Interviewer: What surface does the binder cover?

Designer: A largely helical face of a TetR family transcriptional regulator from Mycobacterium, where acidic side chains surround hydrophobic patches, along with a loop carrying a tryptophan. Every structure and outcome here is a computed prediction, unconfirmed by experiment.

Interviewer: The target sequence is: MSNVLDAISTEHRPVIEQELENRNPALFDELRRTEKPTNEQSDAVIDLLSDALMKTFGPDWVPNDYGLKIERAIDAYLETWPIYR

The starting binder is: DEEEEEDVSDEDIDELVDEIIEEAKKISPELAEKAAKAIARFLRRRERIPGKLMYNLIRKLGTFIIERIEAELQ

Backbone model:
Amino acid sequence: MSNVLDAISTEHRPVIEQELENRNPALFDELRRTEKPTNEQSDAVIDLLSDALMKTFGPDWVPNDYGLKIERAIDAYLETWPIYR
Amino acid sequence: DEEEEEDVSDEDIDELVDEIIEEAKKISPELAEKAAKAIARFLRRRERIPGKLMYNLIRKLGTFIIERIEAELQ
């Protein structure tokens, strides 16, 4: 069974998994046993990654290198799993 | 018993953005520019993210910006 995370580009998947494990391991477990995310699950992923992104902002309010990886991972998630209204 | 989820319009988001930038501008044009650039990083995804989620993200960013401005002034 291919889960939500398996569909995401292998380049960007590790950052998403790392932040899920660190910040919301229950959601990580849910996504690993789900083939397609609900809108609520996707909202939670984007919110979680955005919080992580903001924590990487330096004094210029620009993400550091890790933050840029998070930002690209947000884009990769949304390309794979658009959140429809 | 959850209440009906309220959708957020593009106009609501634009008003929030304007409020944050205006608060920064009261301090300096340089802070307003930094705020606008940080906000733009989130807004480029507005077509892919529901209005309520985008609004919440911008609101959190606004809080972050105000806290950073206050820290710099001390």
């Amino acid at each position: 069974m291919s889960n939500v995370l398996d569909a995401i580009s292998t380049e960007h998947r590790p950052v998403i998994e790392q932040e899920l494990e660190n910040r919301n391991p229950a959601l990580f477990d849910e996504l690993r046993r789900t083939e397609k995310p609900t809108n609520e699950q996707s909202d939670a992923v984007i919110d979680l990654l955005s919080d992580a992104l903001m924590k990487t902002f330096g004094p210029d309010w620009v993400p550091n290198d890790y933050g840029l990886k998070i930002e690209r991972a947000i884009d990769a998630y949304l390309e794979t799993w658009p959140i429809y209204r | 018993d959850e209440e009906e989820e309220e959708d957020v319009s593009d106009e609501d988001i634009d008003e929030l953005v304007d409020e944050i930038i205006e608060e920064a501008k009261k301090i300096s044009p340089e802070l307003a520019e930094k705020a606008a650039k940080a906000i733009a990083r989130f807004l480029r995804r507005r077509e892919r993210i529901p209005g309520k989620l985008m609004y919440n993200l911008i609101r959190k960013l606004g809080t972050f910006i105000i806290e950073r401005i206050e820290a710099e002034l001390q």

Each round mutates the running best binder. Is the variant with Arg46Leu and Leu61Pro predicted to bind worse than the start?

Designer: Yes, far worse. Binder Leu61 normally rests against target Met54, while binder Arg46 has no steady partner. The variant cannot be placed reliably on the target, plausibly because proline disrupts the binder's third helix, though the two mutations are not separated.

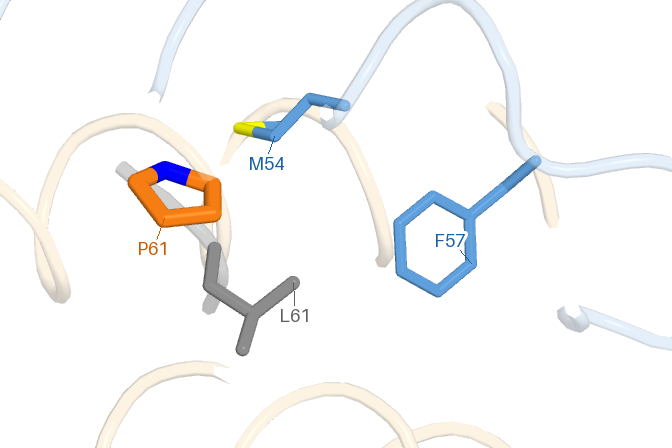
Leu61Pro near target Met54 and Phe57, with the old side chain gray, the new one orange and target residues blue. Dashes in these pictures mark polar contacts in a single prediction; only those that persist from model to model count as bonds in the text.

Interviewer: With Ala38Ser, is binding tightened or loosened?

Designer: Loosened, by the look of the prediction. The alanine grazes target Phe57 and Trp61. Serine adds a hydrogen bond to that tryptophan's backbone, but binder Arg44 loses its salt bridge to target Glu71. A hydroxyl beside aromatic rings may not repay the cost of shedding water.

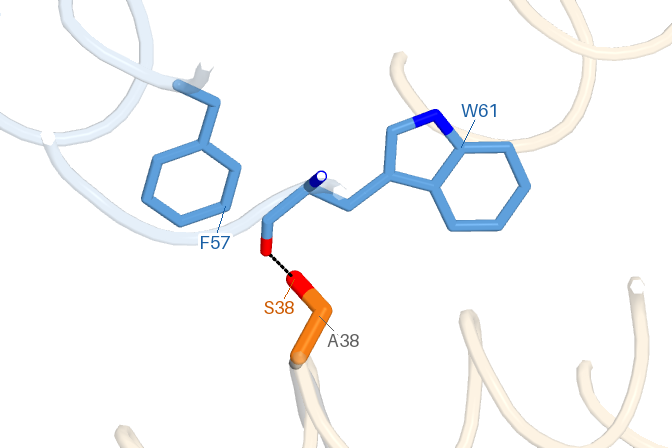
Ala38Ser beside target Phe57 and Trp61.

Interviewer: Should I expect Leu57Ile with Ile65Val to boost binding?

Designer: Yes, a boost is predicted, and both carry forward. The positions keep their respective target partners, Ser50 and Trp61. Binder Ala35 and Phe42 gain contacts with that same pair, while binder Arg44 and Ile69 lose their holds. The helices may settle differently, but neither mutation can claim the credit alone.

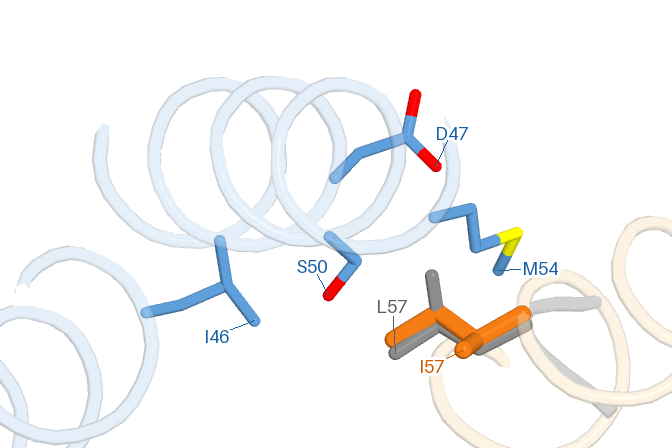
Leu57Ile among target Ile46, Asp47, Ser50 and Met54.

Interviewer: Is the Ala36Lys and Lys37Asn variant worse at binding than the running best?

Designer: No, they're predicted to be comparable, so the running best stays. Neither position steadily touches the target before or after, which probably explains the tolerance, although binder Arg68 loses its hydrogen bonds to the target's loop backbone.

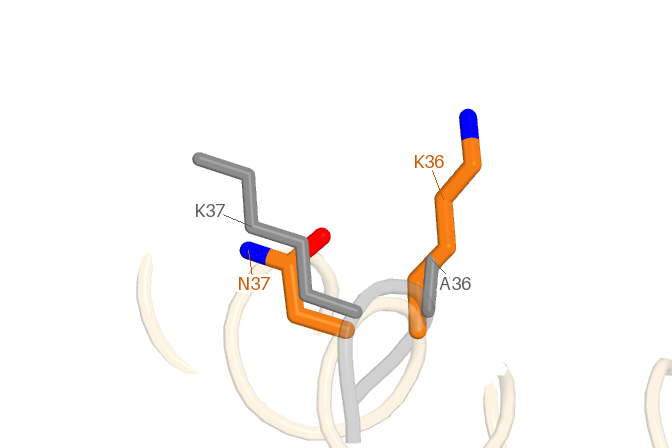
Ala36Lys and Lys37Asn, with no target residue close enough to draw.

Interviewer: Do Glu5Asp, Lys37Asn, Phe42Tyr and Arg68Leu together tighten or loosen binding?

Designer: They tighten it in the prediction, and all four are kept. Binder Tyr42 retains phenylalanine's packing against target Ser50, Leu53 and Met54, gives up target Phe57, and adds hydrogen bonds to the target backbone at Ser50 and Met54. Binder Leu68 drops arginine's backbone hydrogen bonds but stays against target Trp61. The other two positions make no steady contact. Tyrosine's combination of ring and hydroxyl is an attractive explanation, though it isn't isolated.

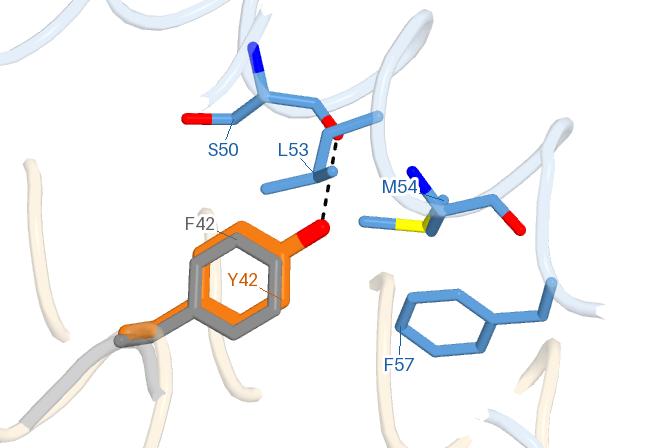
Phe42Tyr beside target Ser50, Leu53, Met54 and Phe57.

Interviewer: Should I expect a boost from Leu31Arg with Leu53Gly?

Designer: No, expect a steep decline. Binder Leu31 lies against target Trp61, and arginine finds no steady partner. Binder Leu53 covers target Asp43, Ile46 and Asp47, whereas glycine only brushes target Leu78. Losing packing at both ends of the interface is the likely cost.

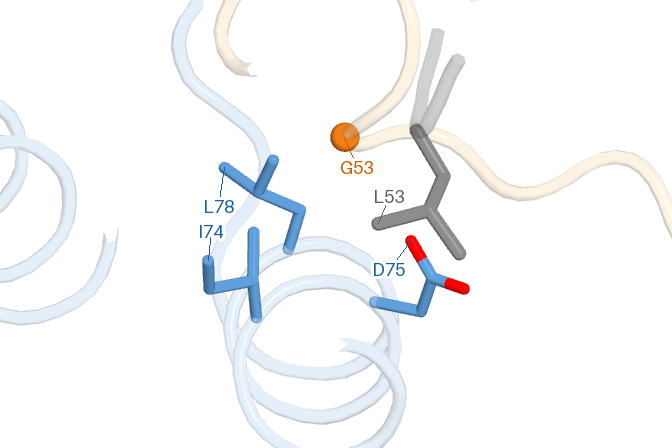
Leu53Gly near target Ile74, Asp75 and Leu78, with the old binder laid onto the new pose.

Interviewer: Does Leu61Phe with Glu72Phe bind worse than the running best?

Designer: Yes, far worse, as modelled. Binder Phe61 meets target Met54 and Phe57 just as leucine does, but binder Tyr42 loses that methionine, perhaps crowded by the ring. Binder position 72 merely gives up glancing contact with target Pro59 and Trp61.

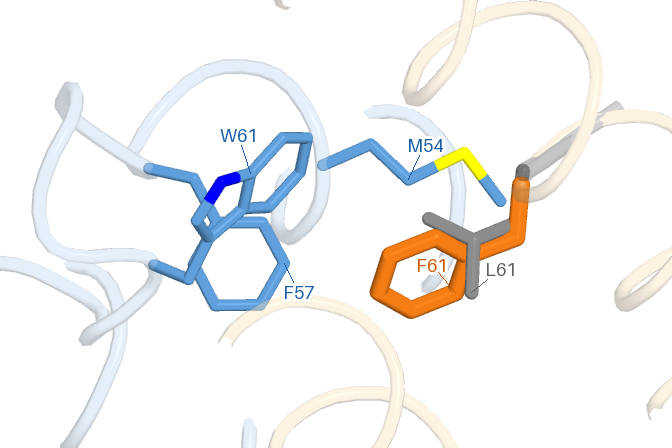
Leu61Phe beside target Met54, Phe57 and Trp61.

Interviewer: With Val65Ile, is binding tightened or loosened?

Designer: Tightened, the prediction says, so the original isoleucine returns to the running best. Both residues contact target Trp61, and the extra carbon may fit the ring better, even though binder Phe64 lets go of target Phe57. That hints that Leu57Ile drove the earlier paired gain, but the surroundings have since changed.

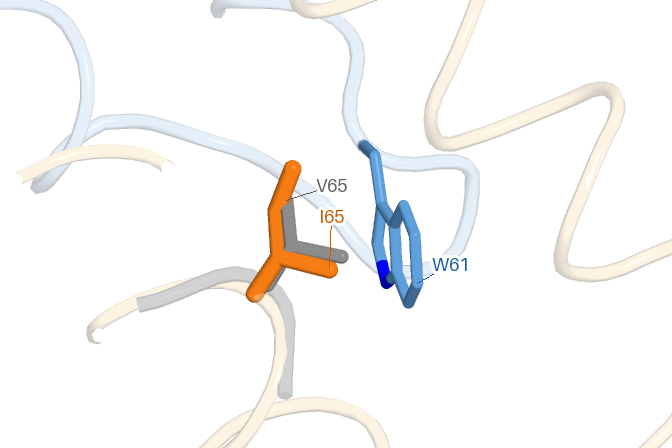
Val65Ile beside target Trp61.

Interviewer: Should Lys34Tyr with Ala35Phe boost binding?

Designer: No, expect a large decline. Both new rings reach target Trp61, but lysine's contact with target Asp60 goes. Binder Leu31 also leaves the tryptophan, and binder Arg45 loses its salt bridge to target Glu71. The added bulk seems to displace existing contacts.

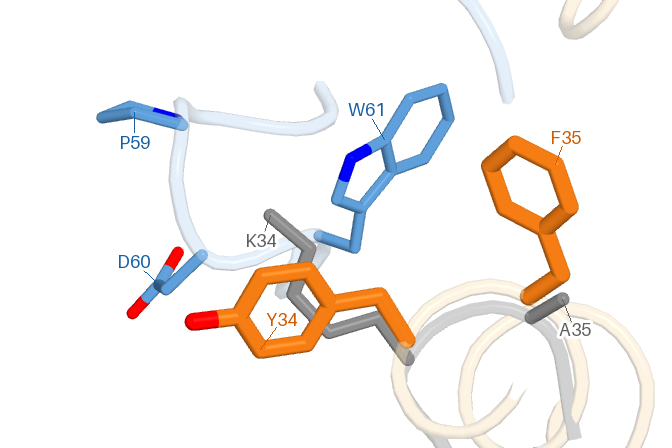
Lys34Tyr and Ala35Phe near target Pro59, Asp60 and Trp61.

Interviewer: Is the Tyr42Met variant worse at binding than the running best?

Designer: Yes, it's predicted to be worse. Methionine only skims target Ser50 and Leu53, without tyrosine's backbone hydrogen bonds or its contact with target Met54. The bridge from binder Arg45 to target Glu71 also goes. This lone mutation suggests that hydrophobicity by itself is not enough here.

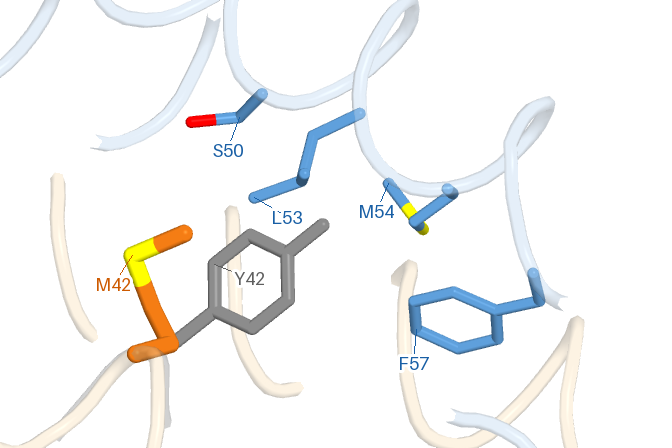
Tyr42Met beside target Ser50, Leu53, Met54 and Phe57.

Interviewer: Does Arg41Trp tighten or loosen binding?

Designer: It loosens it, going by the prediction. Tryptophan keeps arginine's contact with target Pro63 and lies against target Leu68 and Glu71, but cannot form the salt bridge to that glutamate. Broader packing apparently doesn't replace the charge pair.

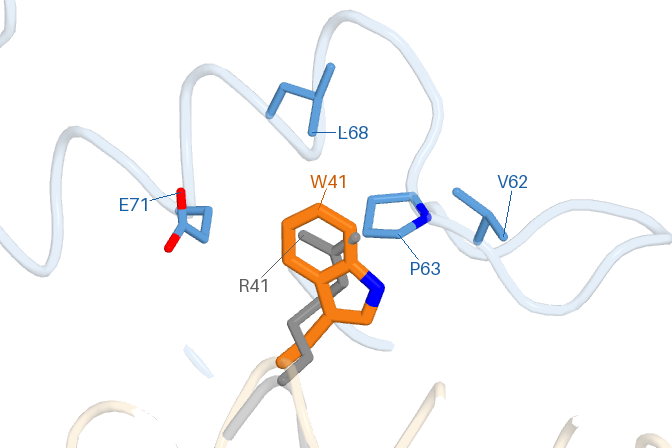
Arg41Trp near target Val62, Pro63, Leu68 and Glu71.

Interviewer: Should I expect Tyr42Met, Pro50Ser, Phe64Met and Leu68Arg to boost binding?

Designer: No, expect a sharp fall. Binder Met42 again lacks tyrosine's hydrogen bonds, and binder Ser50 abandons proline's contacts with target Ile83 and Arg85. Binder Met64 trades target Lys55 for Trp61, while binder Arg68 regains hydrogen bonds to the target backbone at Phe57 and Gly58. The drop exceeds that of Tyr42Met alone, so at least one other mutation probably contributes.

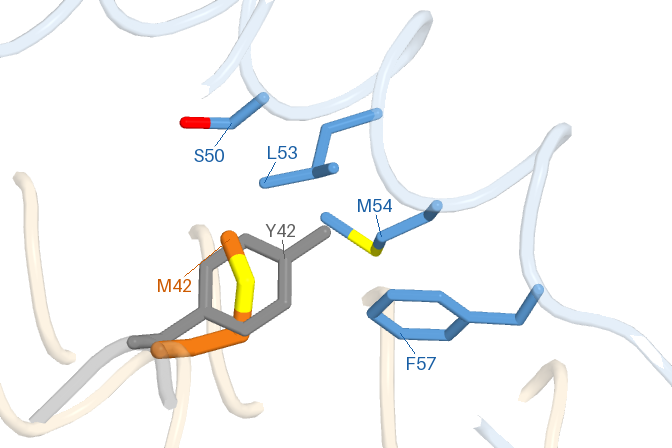
Tyr42Met with target Ser50, Leu53, Met54 and Phe57.

Interviewer: Is the Arg41Gln and Pro50Gly variant a weaker binder than the running best?

Designer: Yes, much weaker in the prediction. Glutamine loses the salt bridge to target Glu71, and glycine loses target Ile83 and Arg85. The binder shifts, taking its Leu31 and Lys34 off target Trp61. Removing a charge pair while making a loop more flexible may leave it poorly anchored.

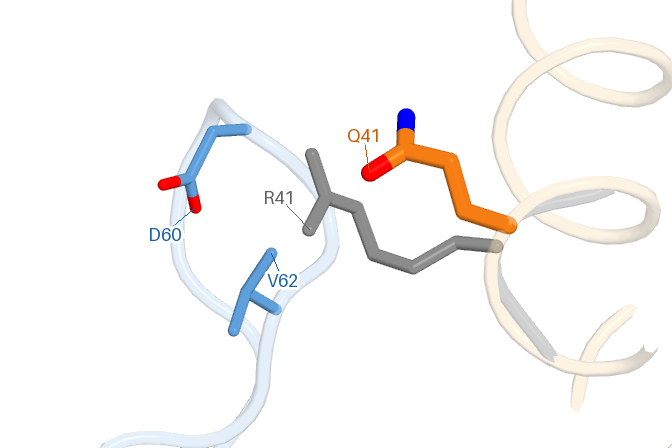
Arg41Gln near target Asp60 and Val62, with the old binder laid onto the new pose.

Interviewer: With Ala38Leu and Arg41Glu, is binding tightened or loosened?

Designer: Greatly loosened, as modelled. Leucine adds target Trp61 to alanine's contact with target Phe57, but binder Glu41 puts a negative charge beside target Glu71, and binder Arg45 loses its bridge there too. Repulsion is a reasonable inference, though leucine's bulk may share the blame.

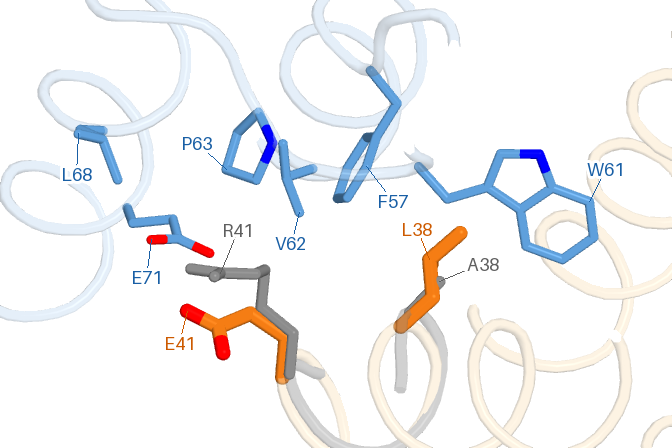
Arg41Glu and Ala38Leu near target Phe57, Trp61, Pro63 and Glu71.

Interviewer: Is a boost likely from Arg41Glu with Leu53Tyr?

Designer: No, expect a large decline. Binder Tyr53 keeps leucine's partners, hydrogen-bonds to target Asp43 and reaches target Leu78 and Ile83. But binder Glu41 has no steady partner in place of arginine's salt bridge, and the binder moves, pulling its Leu31 off target Trp61. The local gains seem too small to offset that.

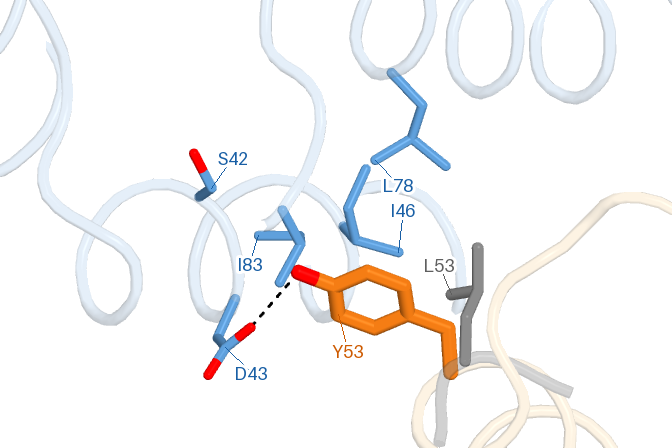
Leu53Tyr near target Asp43, Ile46, Leu78 and Ile83, with the old binder laid onto the new pose.

Interviewer: Does Arg45Leu with Leu68Arg bind worse than the running best?

Designer: Yes, that's the prediction. Binder Leu45 touches target Ile74 but forfeits salt bridges to target Glu71 and Asp75. Binder Arg44 picks up that aspartate, and binder Arg68 again hydrogen-bonds to the target's loop, yet these apparently don't compensate.

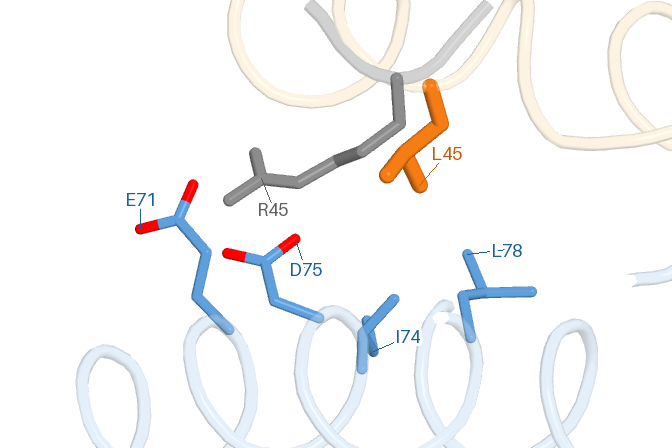
Arg45Leu beside target Glu71, Ile74, Asp75 and Leu78.

Interviewer: Do Lys34Met and Pro50Tyr tighten or loosen binding?

Designer: They're predicted to loosen it greatly. Methionine keeps target Trp61 but loses target Asp60, and tyrosine holds neither of proline's target partners, Ile83 and Arg85. The binder also changes position. Proline's compact, rigid ring may suit this loop, though every replacement comes with other mutations.

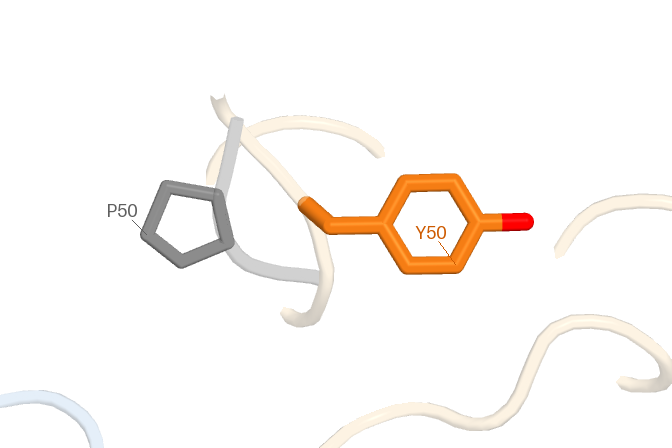
Pro50Tyr, with the old binder laid onto the new pose and no target residue close enough to draw.

Interviewer: Should I expect Arg41Tyr with Arg48Lys to boost binding?

Designer: No, expect a decline. Tyrosine touches target Pro63 and Glu71 without a salt bridge. Binder Arg48 bridges to target Asp75 and Glu79 and hydrogen-bonds to the aspartate's backbone, whereas lysine retains only the contact with target Leu78. Arginine's reach and branched tip may matter beyond its charge.

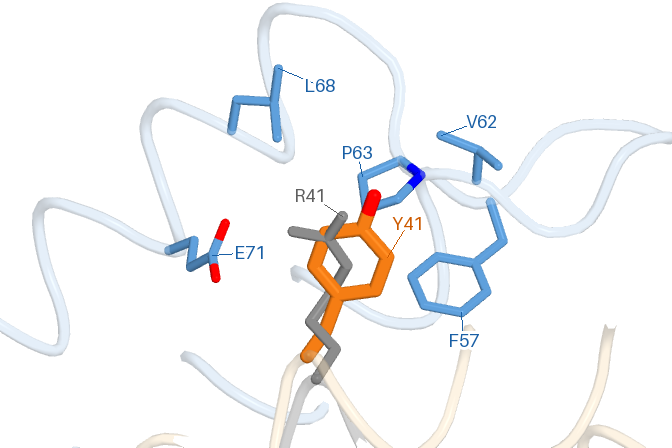
Arg41Tyr near target Phe57, Pro63, Leu68 and Glu71.

Interviewer: Is the Lys34Trp and Arg45Tyr variant worse at binding than the running best?

Designer: Yes, far worse by prediction. Tryptophan keeps target Trp61 and exchanges target Asp60 for Phe57. Tyrosine touches target Ile74 and hydrogen-bonds to the backbone of target Glu71, but arginine's salt bridges vanish. Binder Ile65 also leaves target Trp61. Lost charges and crowding could both contribute.

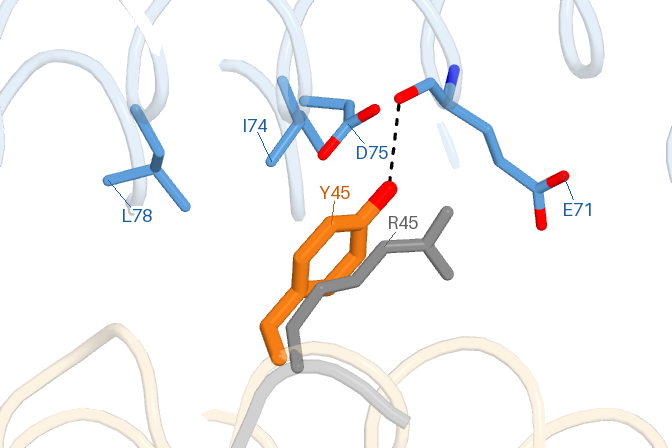
Arg45Tyr beside target Glu71, Ile74, Asp75 and Leu78.

Interviewer: Which design comes out best overall?

Designer: The one from the Val65Ile round, predicted to bind far better than the start. It carries Glu5Asp, Lys37Asn, Phe42Tyr, Leu57Ile and Arg68Leu, and its interface is modelled with confidence.

Its sequence is: DEEEDEDVSDEDIDELVDEIIEEAKKISPELAEKAANAIARYLRRRERIPGKLMYNIIRKLGTFIIELIEAELQ

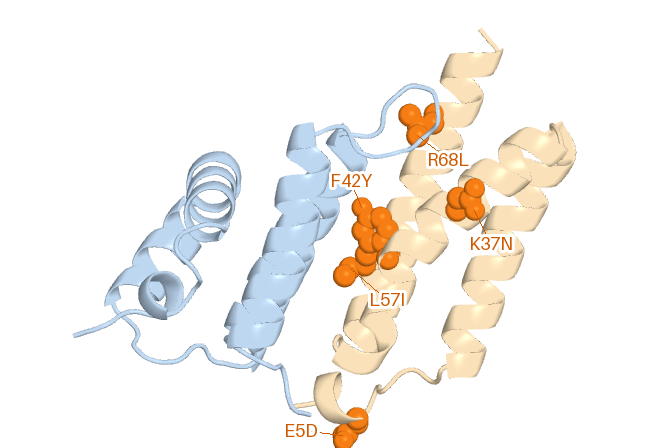
The final complex, with the target pale blue, the binder pale orange and side chains that differ from the start as orange spheres.

Interviewer: What does this target want from a binder?

Designer: The predictions favor aliphatic side chains around target Trp61, supplied by binder Leu31, Ile65, Leu68 and Ile69, with binder Lys34 alongside target Asp60. In the centre, they favor binder Tyr42 for packing and backbone hydrogen bonds, with the binder's small Ala38 and its Ile57 and Leu61 helping cover target Ser50, Met54 and Phe57. Binder Ile49, Pro50 and Leu53 pack the far end.

They also favor positive charge opposite the acids: binder Arg41, Arg45 and Arg48 face target Glu71, Asp75 and Glu79, while binder Lys60, never mutated, pairs with target Asp47 and Asp51.

They disfavor trading those arginines for neutral or acidic residues, adding aromatic bulk beside the target's tryptophan loop, and putting proline in the binder's third helix or glycine at its packing positions. Much of that rests on combined mutations. The cleanest evidence, from single mutations in the binder, favors alanine over serine at 38, arginine over tryptophan at 41, tyrosine over methionine at 42 and isoleucine over valine at 65.